A minibinder against a DUF4406 protein from Porphyromonas levii

The target is a DUF4406 domain-containing protein, or possibly one domain of it, from the bacterium Porphyromonas levii. The site spans several helices, an exposed strand and neighbouring loops.

Target sequence: MNALKQKIYISGPITGLPEEKVRYDFHEAENRLRRLFPTYELVNPLHNVLPFDAPWEEHIEADLRIMEECNAVYFMDGWENSLGCQVEHARAVELLIDRYYQSPIKQKSHEKTIQ

Starting binder, 94 residues: SESSLTAKEAYKIIKKKYDKKKDKLSGKRRRIVERLIRTLRSIHNTPSPVKVIDEDDDIVVSPESSEERPNFYASGILTVVQKILSNPAAQRRQ

Backbone model:
């Protein structure tokens, strides 16, 4: 075993959505990732200590520092239209962090299904 | 078609707009925008494979830089930076 602990960060839409929907969608992502990556630590940004409605700049700064330490990032559907997710995605690309996407059909030819 | 930009074109547009408005941004927002600008250059030079989880929870590896979406990340970054520059005040998550 060549790694101490693998971590996967969950990136998903938050801003402008009802809090209950956000928590439900991230919970569903956690369930899926527990099945797919049973040995990974799941890193859910909703669990940080910042208030849910704190300024997004504070959330983004905190979230990026956490994500930078992860081995992978999982992008939930809708990430393409989310300000925070785009920032996280750009950073993951810069650091060559493994990126996983929730929807394969949407990701492969996603321009047809995102409309 | 004109909305489809290369990373290099998006970089030039964003850098010019940022330089004009950076003095009106908080330090936190400047750092965010500067990260996005830096990352935009990295996208241009350093494509990486993407891993997609299909309907059966199988992991499929595909190249990121397919010809069907060469500017996808550049356009997204441009949109995000333009939103930050248009709304310099703090933005709530709700």
């Amino acid at each position: 075993m060549n790694a101490l602990k693998q971590k996967i960060y969950i990136s998903g839409p938050i801003t402008g959505l009802p809090e209950e929907k956000v928590r439900y969608d991230f919970h569903e992502a956690e369930n899926r990732l527990r099945r797919l990556f049973p040995t990974y630590e799941l890193v859910n940004p909703l669990h940080n200590v910042l208030p849910f409605d704190a300024p997004w700049e504070e959330h983004i700064e905190a979230d990026l520092r956490i994500m930078e330490e992860c081995n992978a990032v999982y992008f939930m559907d809708g990430w393409e239209n989310s300000l925070g997710c785009q920032v996280e995605h750009a950073r993951a690309v810069e650091l060559l962090i493994d990126r996983y996407y929730q929807s394969p059909i949407k990701q492969k030819s996603h321009e047809k299904t995102i409309q | 078609s004109e909305s489809s930009l290369t990373a290099k074109e998006a970089y030039k547009i964003i850098k010019k707009k940022y330089d004009k408005k950076k003095d009106k941004l908080s330090g936190k927002r400047r750092r965010i925008v500067e990260r996005l600008i830096r990352t935009l250059r990295s996208i241009h030079n350093t494509p990486s494979p993407v891993k997609v989880i299909d309907e059966d929870d199988d992991i499929v590896v595909s190249p990121e830089s397919s010809e069907e979406r060469p500017n996808f990340y550049a356009s997204g970054i441009l949109t995000v930076v333009q939103k930050i520059l248009s709304n310099p005040a703090a933005q709530r998550r709700q």

All structures and binding outcomes here are computed, and none is measured. Changed residues are always the binder's, while three-letter names denote target residues unless marked otherwise.

The first mutant changes isoleucine 53 to threonine and isoleucine 59 to valine, one in each binder strand. The former packs against Arg32, Leu36 and Tyr74 and pairs its backbone with Tyr101; the latter touches Phe37 and Tyr100. Should both be adopted, the target is predicted to be held more weakly. No reliable pose emerges. Both changes remove nonpolar bulk, but their effects cannot be separated.

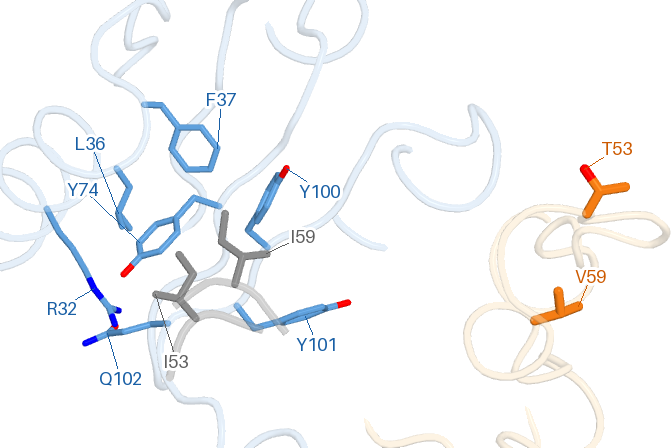
Isoleucine 53 to threonine and isoleucine 59 to valine, laid onto the earlier pose near Leu36, Phe37 and Tyr100, with old side chains gray, new ones orange and target residues blue. Throughout, dashed lines are the polar contacts of just the one model drawn; some don't hold up in repeat predictions, and the text doesn't count them.

Lysine 28 to leucine is paired with tyrosine 73 to phenylalanine. The helical lysine forms a salt bridge with Glu58, and the tyrosine touches Trp79 and His89 and hydrogen-bonds to Arg99. In this mutant, the binder's predicted hold is about unchanged, and neither change is kept. Leucine meets Glu57 and phenylalanine retains His89, so the lost polar contacts appear dispensable.

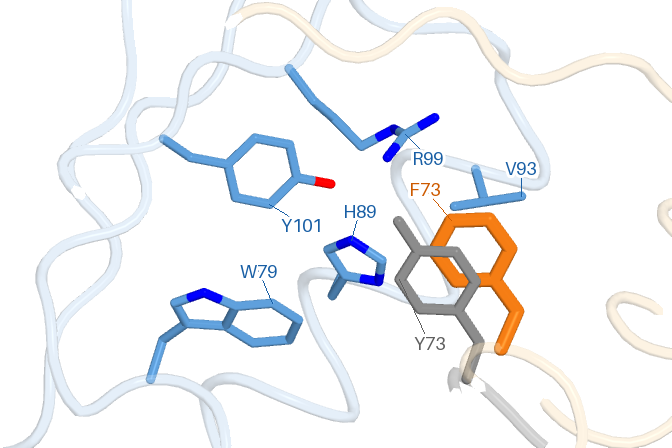
Tyrosine 73 to phenylalanine, with Trp79, His89 and Arg99.

Arginine 35 to tyrosine and leucine 36 to tryptophan alter helical neighbours. The arginine lies against Leu64, near the like charges of Arg65 and Arg91, and the leucine touches Val87. The pair seems to diminish predicted affinity. No convincing complex forms, perhaps because the rings crowd the helices.

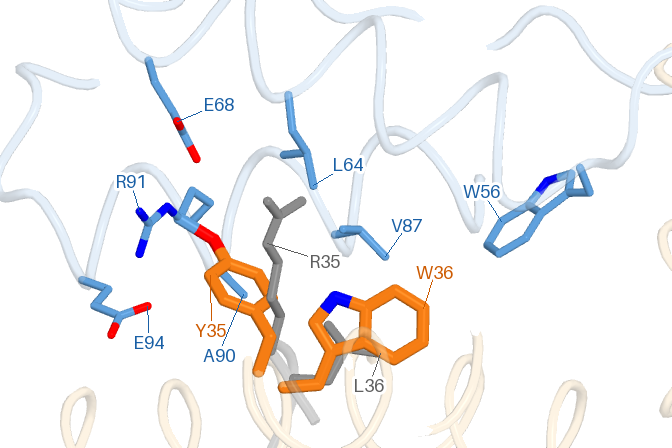
Arginine 35 to tyrosine and leucine 36 to tryptophan, with Leu64, Val87 and Arg91.

Here lysine 51 to valine is examined. This strand lysine forms a salt bridge with Asp98, rests on Tyr100 and pairs its backbone with Arg99 and Tyr101. Predicted binding is diminished, and the pose becomes uncertain. Valine suits strands but is probably too short to cover Asp98 and Tyr100.

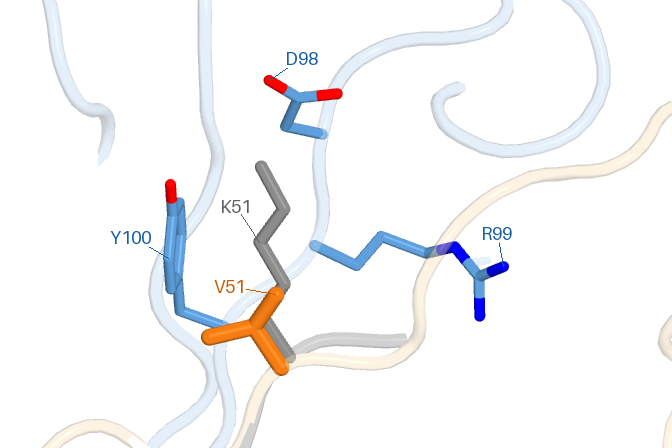
Lysine 51 to valine, with Asp98, Arg99 and Tyr100.

Arginine 93 to tyrosine alters the binder's tail, where the arginine touches Ile14 and hydrogen-bonds to His59 and the Gly16 backbone. Set against the best design so far, the mutant is predicted to bind about the same and is not kept. Tyrosine touches Ile14 and Phe52 while binder Arg92 takes over at His59, suggesting an adaptable tail.

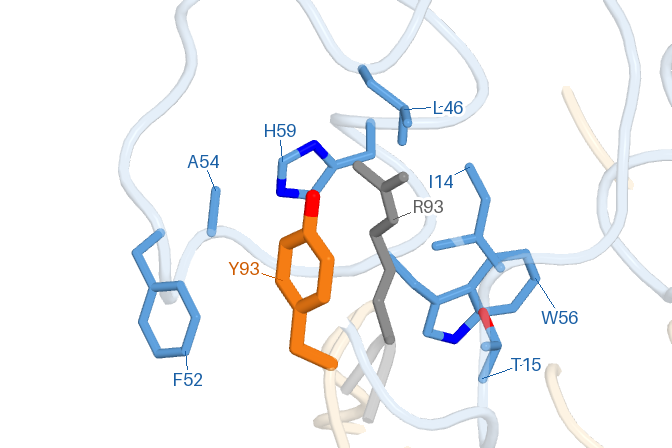
Arginine 93 to tyrosine, with Ile14, Phe52 and His59.

Isoleucine 32 to valine shortens a helical side chain lying against Trp56, Glu57 and Ile60. The prediction: essentially no change in binding, so isoleucine stays. Valine keeps only Trp56, which may be the contact that matters.

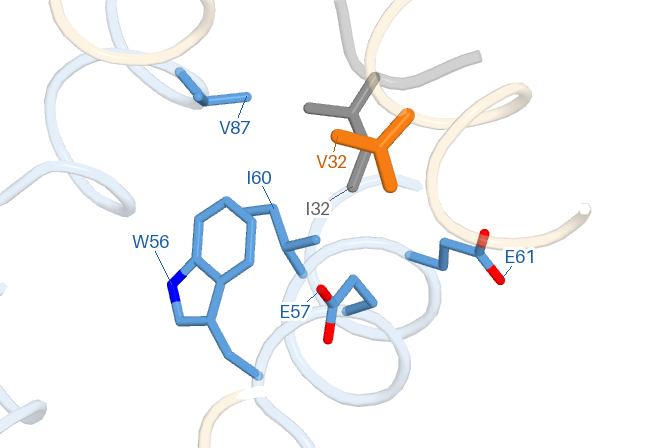
Isoleucine 32 to valine, with Trp56, Glu57 and Ile60.

Glutamine 91 to threonine affects a tail residue whose backbone hydrogen-bonds to Trp56. Should it be adopted, the target is expected to be held more tightly, and it is carried forward. Threonine makes no lasting contact, although binder Lys83 gains a hydrogen bond to the Asn81 backbone. The contacts do not clearly explain the gain.

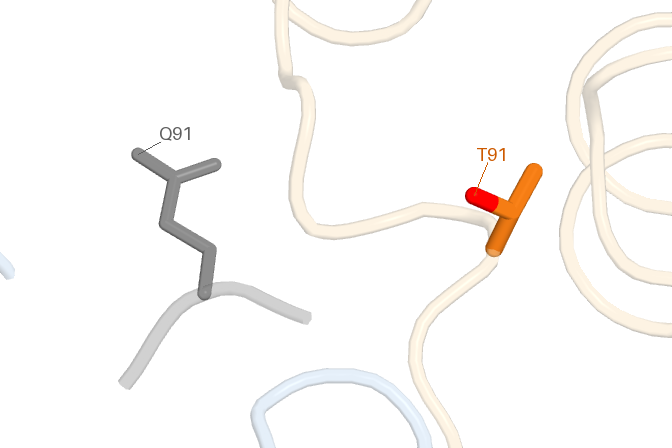
Glutamine 91 to threonine, with the old binder laid onto the new pose and no target residue close enough to draw.

Leucine 36 to glutamate replaces the helical contact with Val87. In this mutant, the modelled hold is far weaker, with no dependable pose. Burying a charge against a nonpolar surface is probably costly. Together with the tryptophan mutant, this suggests a need for a medium-sized hydrophobic residue.

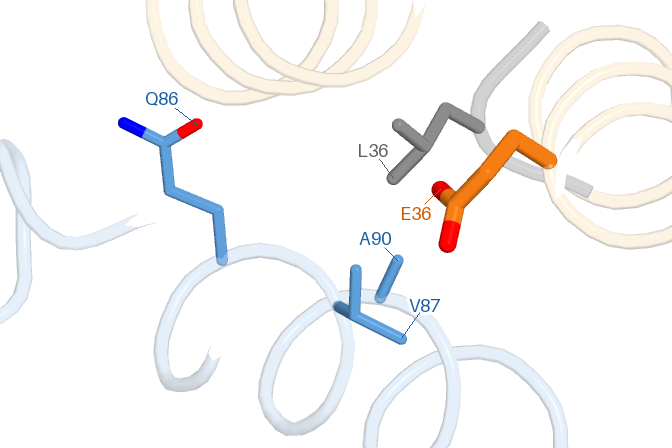
Leucine 36 to glutamate, with Gln86, Val87 and Ala90.

Isoleucine 59 to threonine alters the strand residue resting on Phe37 and Tyr100. It seems to diminish predicted affinity, and the pose is again unresolved. Like valine earlier, threonine probably offers these rings too little nonpolar surface.

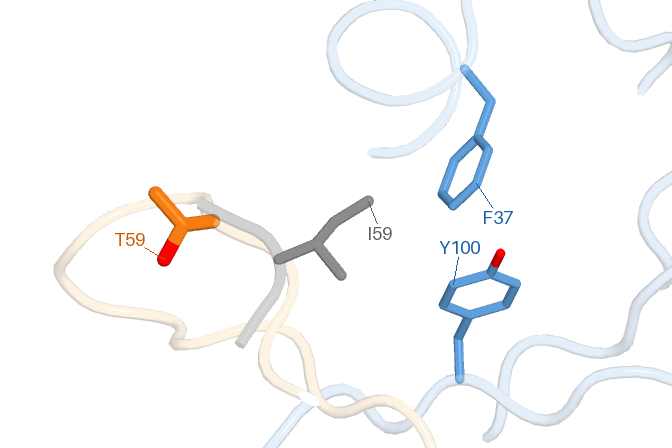
Isoleucine 59 to threonine, with Phe37 and Tyr100.

Here lysine 51 to tyrosine is examined with alanine 90 to methionine. The lysine contacts Asp98, Tyr100 and the Tyr101 backbone; the tail alanine has no steady partner. Predicted binding is enhanced, and both changes are kept. Tyrosine covers Asp98 and Tyr100, with backbone bonds to Arg99 and Tyr101. Methionine packs against Trp56 and Leu83 and bonds to the Trp56 backbone. Either added surface could be responsible.

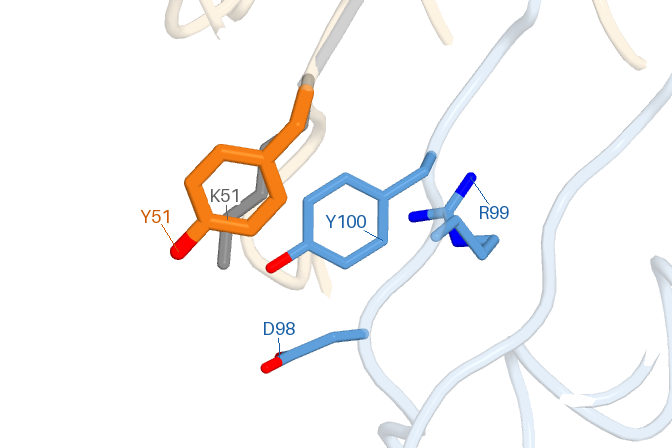
Lysine 51 to tyrosine, with Asp98, Arg99 and Tyr100.

Serine 1 to histidine accompanies tyrosine 51 to glutamine. The serine has no steady contact, whereas the tyrosine holds the target strand. Against the best design so far, this mutant is predicted to bind more weakly. Histidine also stays free, while glutamine keeps only Tyr100 and loses the backbone pairing, making it the likelier cause.

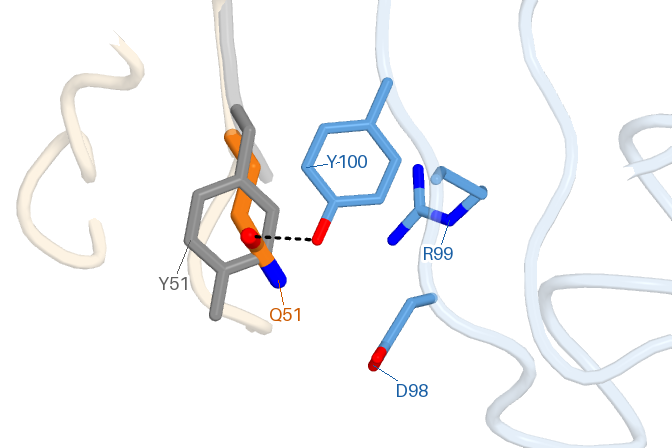
Tyrosine 51 to glutamine, with Asp98, Arg99 and Tyr100.

Arginine 69 to glutamine shortens a helical residue that rests on Ile105. The prediction: a worse binder. Glutamine makes no stable contact, probably for lack of reach, and binder Thr39 and Ile84 lose their contacts with Val93 and Leu83.

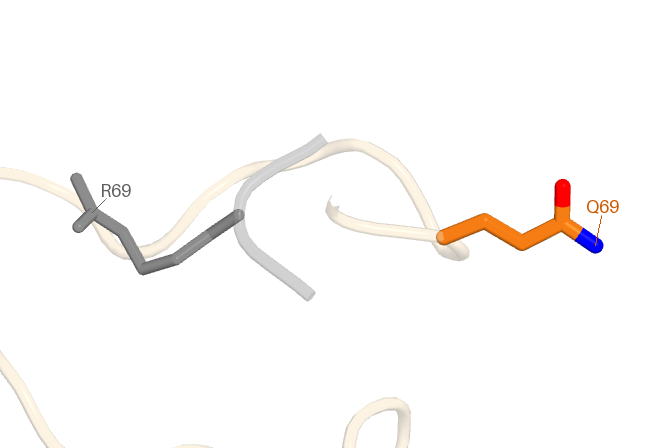
Arginine 69 to glutamine, with the old binder laid onto the new pose and no target residue close enough to draw.

Aspartate 57 to tyrosine comes with phenylalanine 72 to tyrosine. The strand aspartate forms salt bridges with Arg32 and Arg35 and touches Leu36; the helical phenylalanine touches Glu80, Ile105 and Lys106. Should both be adopted, the target is predicted to be held more weakly. Tyrosine 57 touches Arg35 and Leu36, and tyrosine 72 only Ile105. The lost salt bridges are a plausible cause, though not isolated.

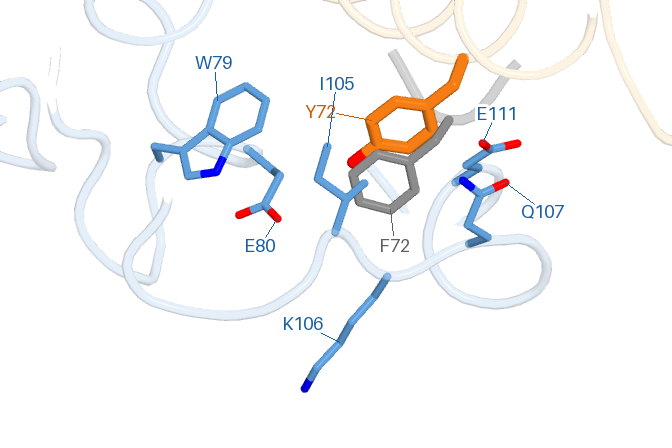
Phenylalanine 72 to tyrosine, with Glu80, Ile105 and Lys106.

Valine 50 to alanine joins phenylalanine 72 to lysine. The strand valine touches Tyr101, and the phenylalanine lies by Glu80, Ile105 and Lys106. In this mutant, the computed hold is stronger, and both changes are carried forward. Alanine meets Arg99, lysine grazes Glu80 and Ile105, and binder Arg69 gains Tyr101. The smaller alanine may make room, or the positive charge may suit Glu80.

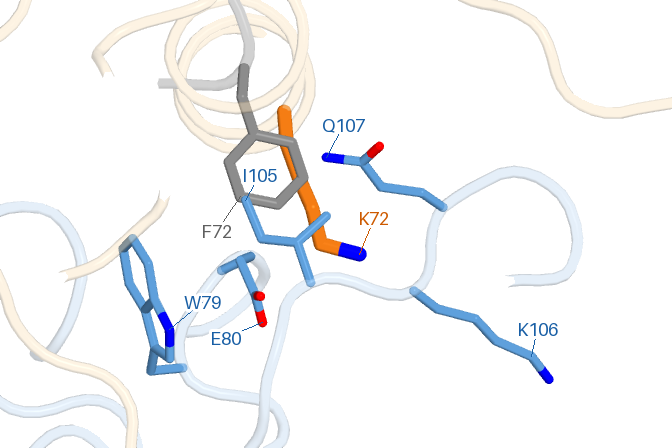
Phenylalanine 72 to lysine, with Trp79, Glu80 and Ile105.

Arginine 29 to asparagine replaces a helical residue that packs against Glu57 and forms a salt bridge with it. This seems to diminish predicted affinity sharply. Asparagine only brushes Trp56 and Glu57, and binder Arg35 and Leu36 lose packing contacts. The charge pair probably anchors this helix.

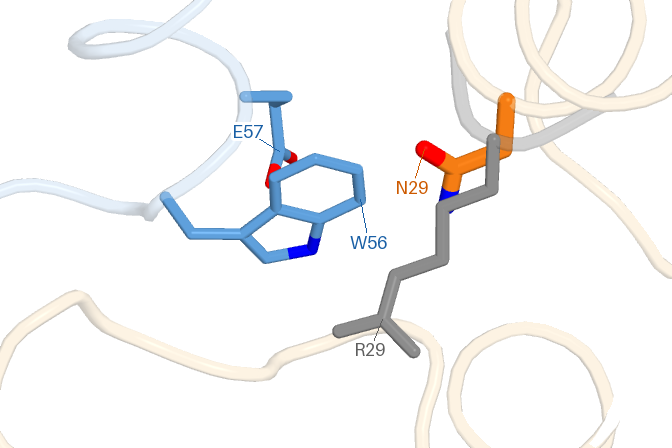
Arginine 29 to asparagine, with Trp56 and Glu57.

Here arginine 93 to serine is examined, the arginine now scarcely touching Thr15 and Phe52. Predicted binding is enhanced, and serine is kept. It settles against Phe52. A small residue may fit the tail more easily, though tyrosine reached the same ring without benefit in an earlier design.

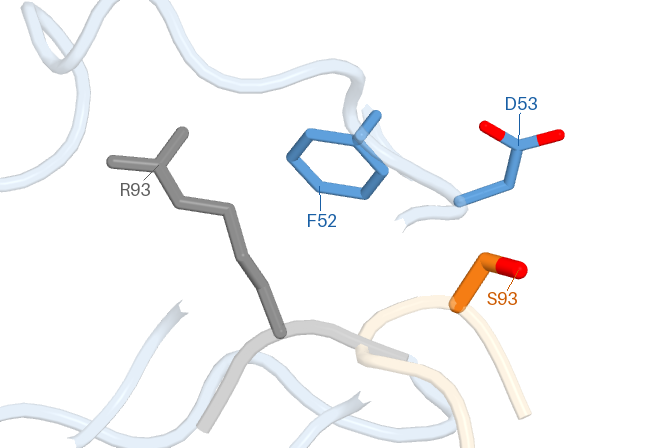
Arginine 93 to serine, with Phe52 and Asp53 and the old binder laid onto the new pose.

Serine 3 to glutamate is combined with valine 80 to alanine. The serine has no regular partner, and the helical valine touches Leu83 and Gln86. Compared with the best design so far, the mutant is expected to bind more weakly. Glutamate stays free and alanine keeps both contacts, but binder Ile84 loses Trp56. Looser packing is a possible explanation.

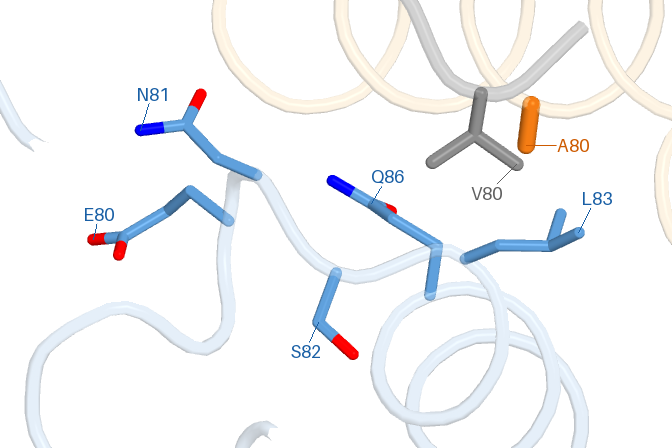
Valine 80 to alanine, with Leu83 and Gln86.

Arginine 29 to phenylalanine and tyrosine 51 to methionine replace the partner of Glu57 and the ring covering Asp98 and Tyr100. The prediction: a far worse binder. Phenylalanine packs against Trp56 and Glu57 without a salt bridge; methionine keeps Tyr100 and the backbone pairing but loses Asp98. The asparagine mutant points to the missing charge, though methionine may contribute.

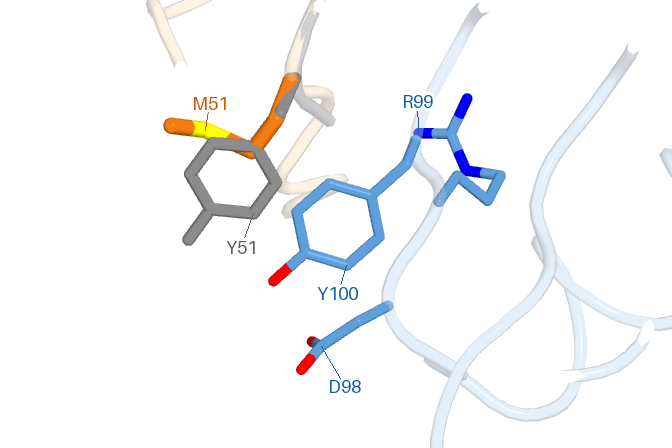
Tyrosine 51 to methionine, with Asp98, Arg99 and Tyr100.

Valine 80 to alanine returns with lysine 83 to arginine. Both old residues touch Leu83, and the valine also touches Gln86. Should these be adopted, the target is predicted to be held more weakly. Arginine keeps Leu83, alanine keeps only Gln86, and binder Arg35 loses Glu94. Alanine 80, shared by two weaker mutants, is suspect but never tested alone.

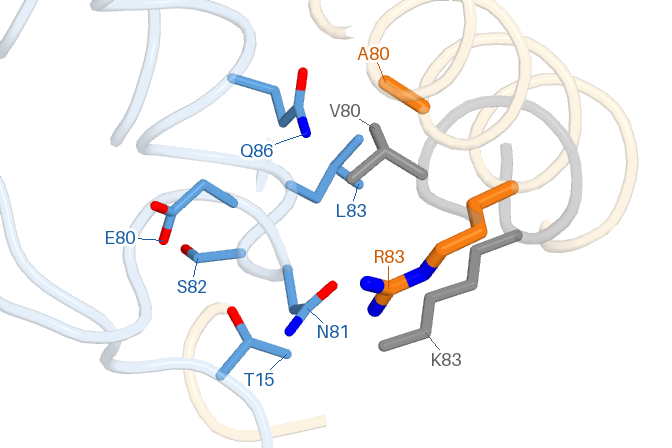
Valine 80 to alanine and lysine 83 to arginine, with Asn81, Leu83 and Gln86.

The best design overall carries valine 50 to alanine, lysine 51 to tyrosine, phenylalanine 72 to lysine, alanine 90 to methionine, glutamine 91 to threonine and arginine 93 to serine. It is predicted to bind far better than the start, with a confidently modelled interface.

Final sequence: SESSLTAKEAYKIIKKKYDKKKDKLSGKRRRIVERLIRTLRSIHNTPSPAYVIDEDDDIVVSPESSEERPNKYASGILTVVQKILSNPAMTRSQ

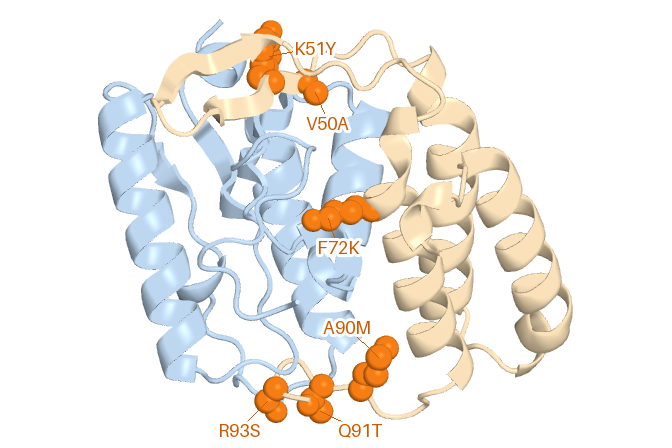
The final complex, with the target pale blue, the binder pale orange and side chains that differ from the start as orange spheres.

Along the binder's helices, the predictions favor arginine 29 opposite Glu57, leucine 36 near Gln86 and Val87, a long arginine 69 reaching Ile105 and, less certainly, valine 80 against Leu83. In the strands they favor backbone pairing with Arg99 and Tyr101, tyrosine 51 over Asp98 and Tyr100, and isoleucine 59 against Phe37. Mutants with paired changes also support isoleucine 53, aspartate 57 facing Arg32 and Arg35, alanine 50, lysine 72 and methionine 90 on Trp56. The tail does well with small polar residues at 91 and 93. The predictions discourage removing the charge at 29, placing an acid or probably a large ring at 36, and shrinking the side chains at 51, 59 or 69.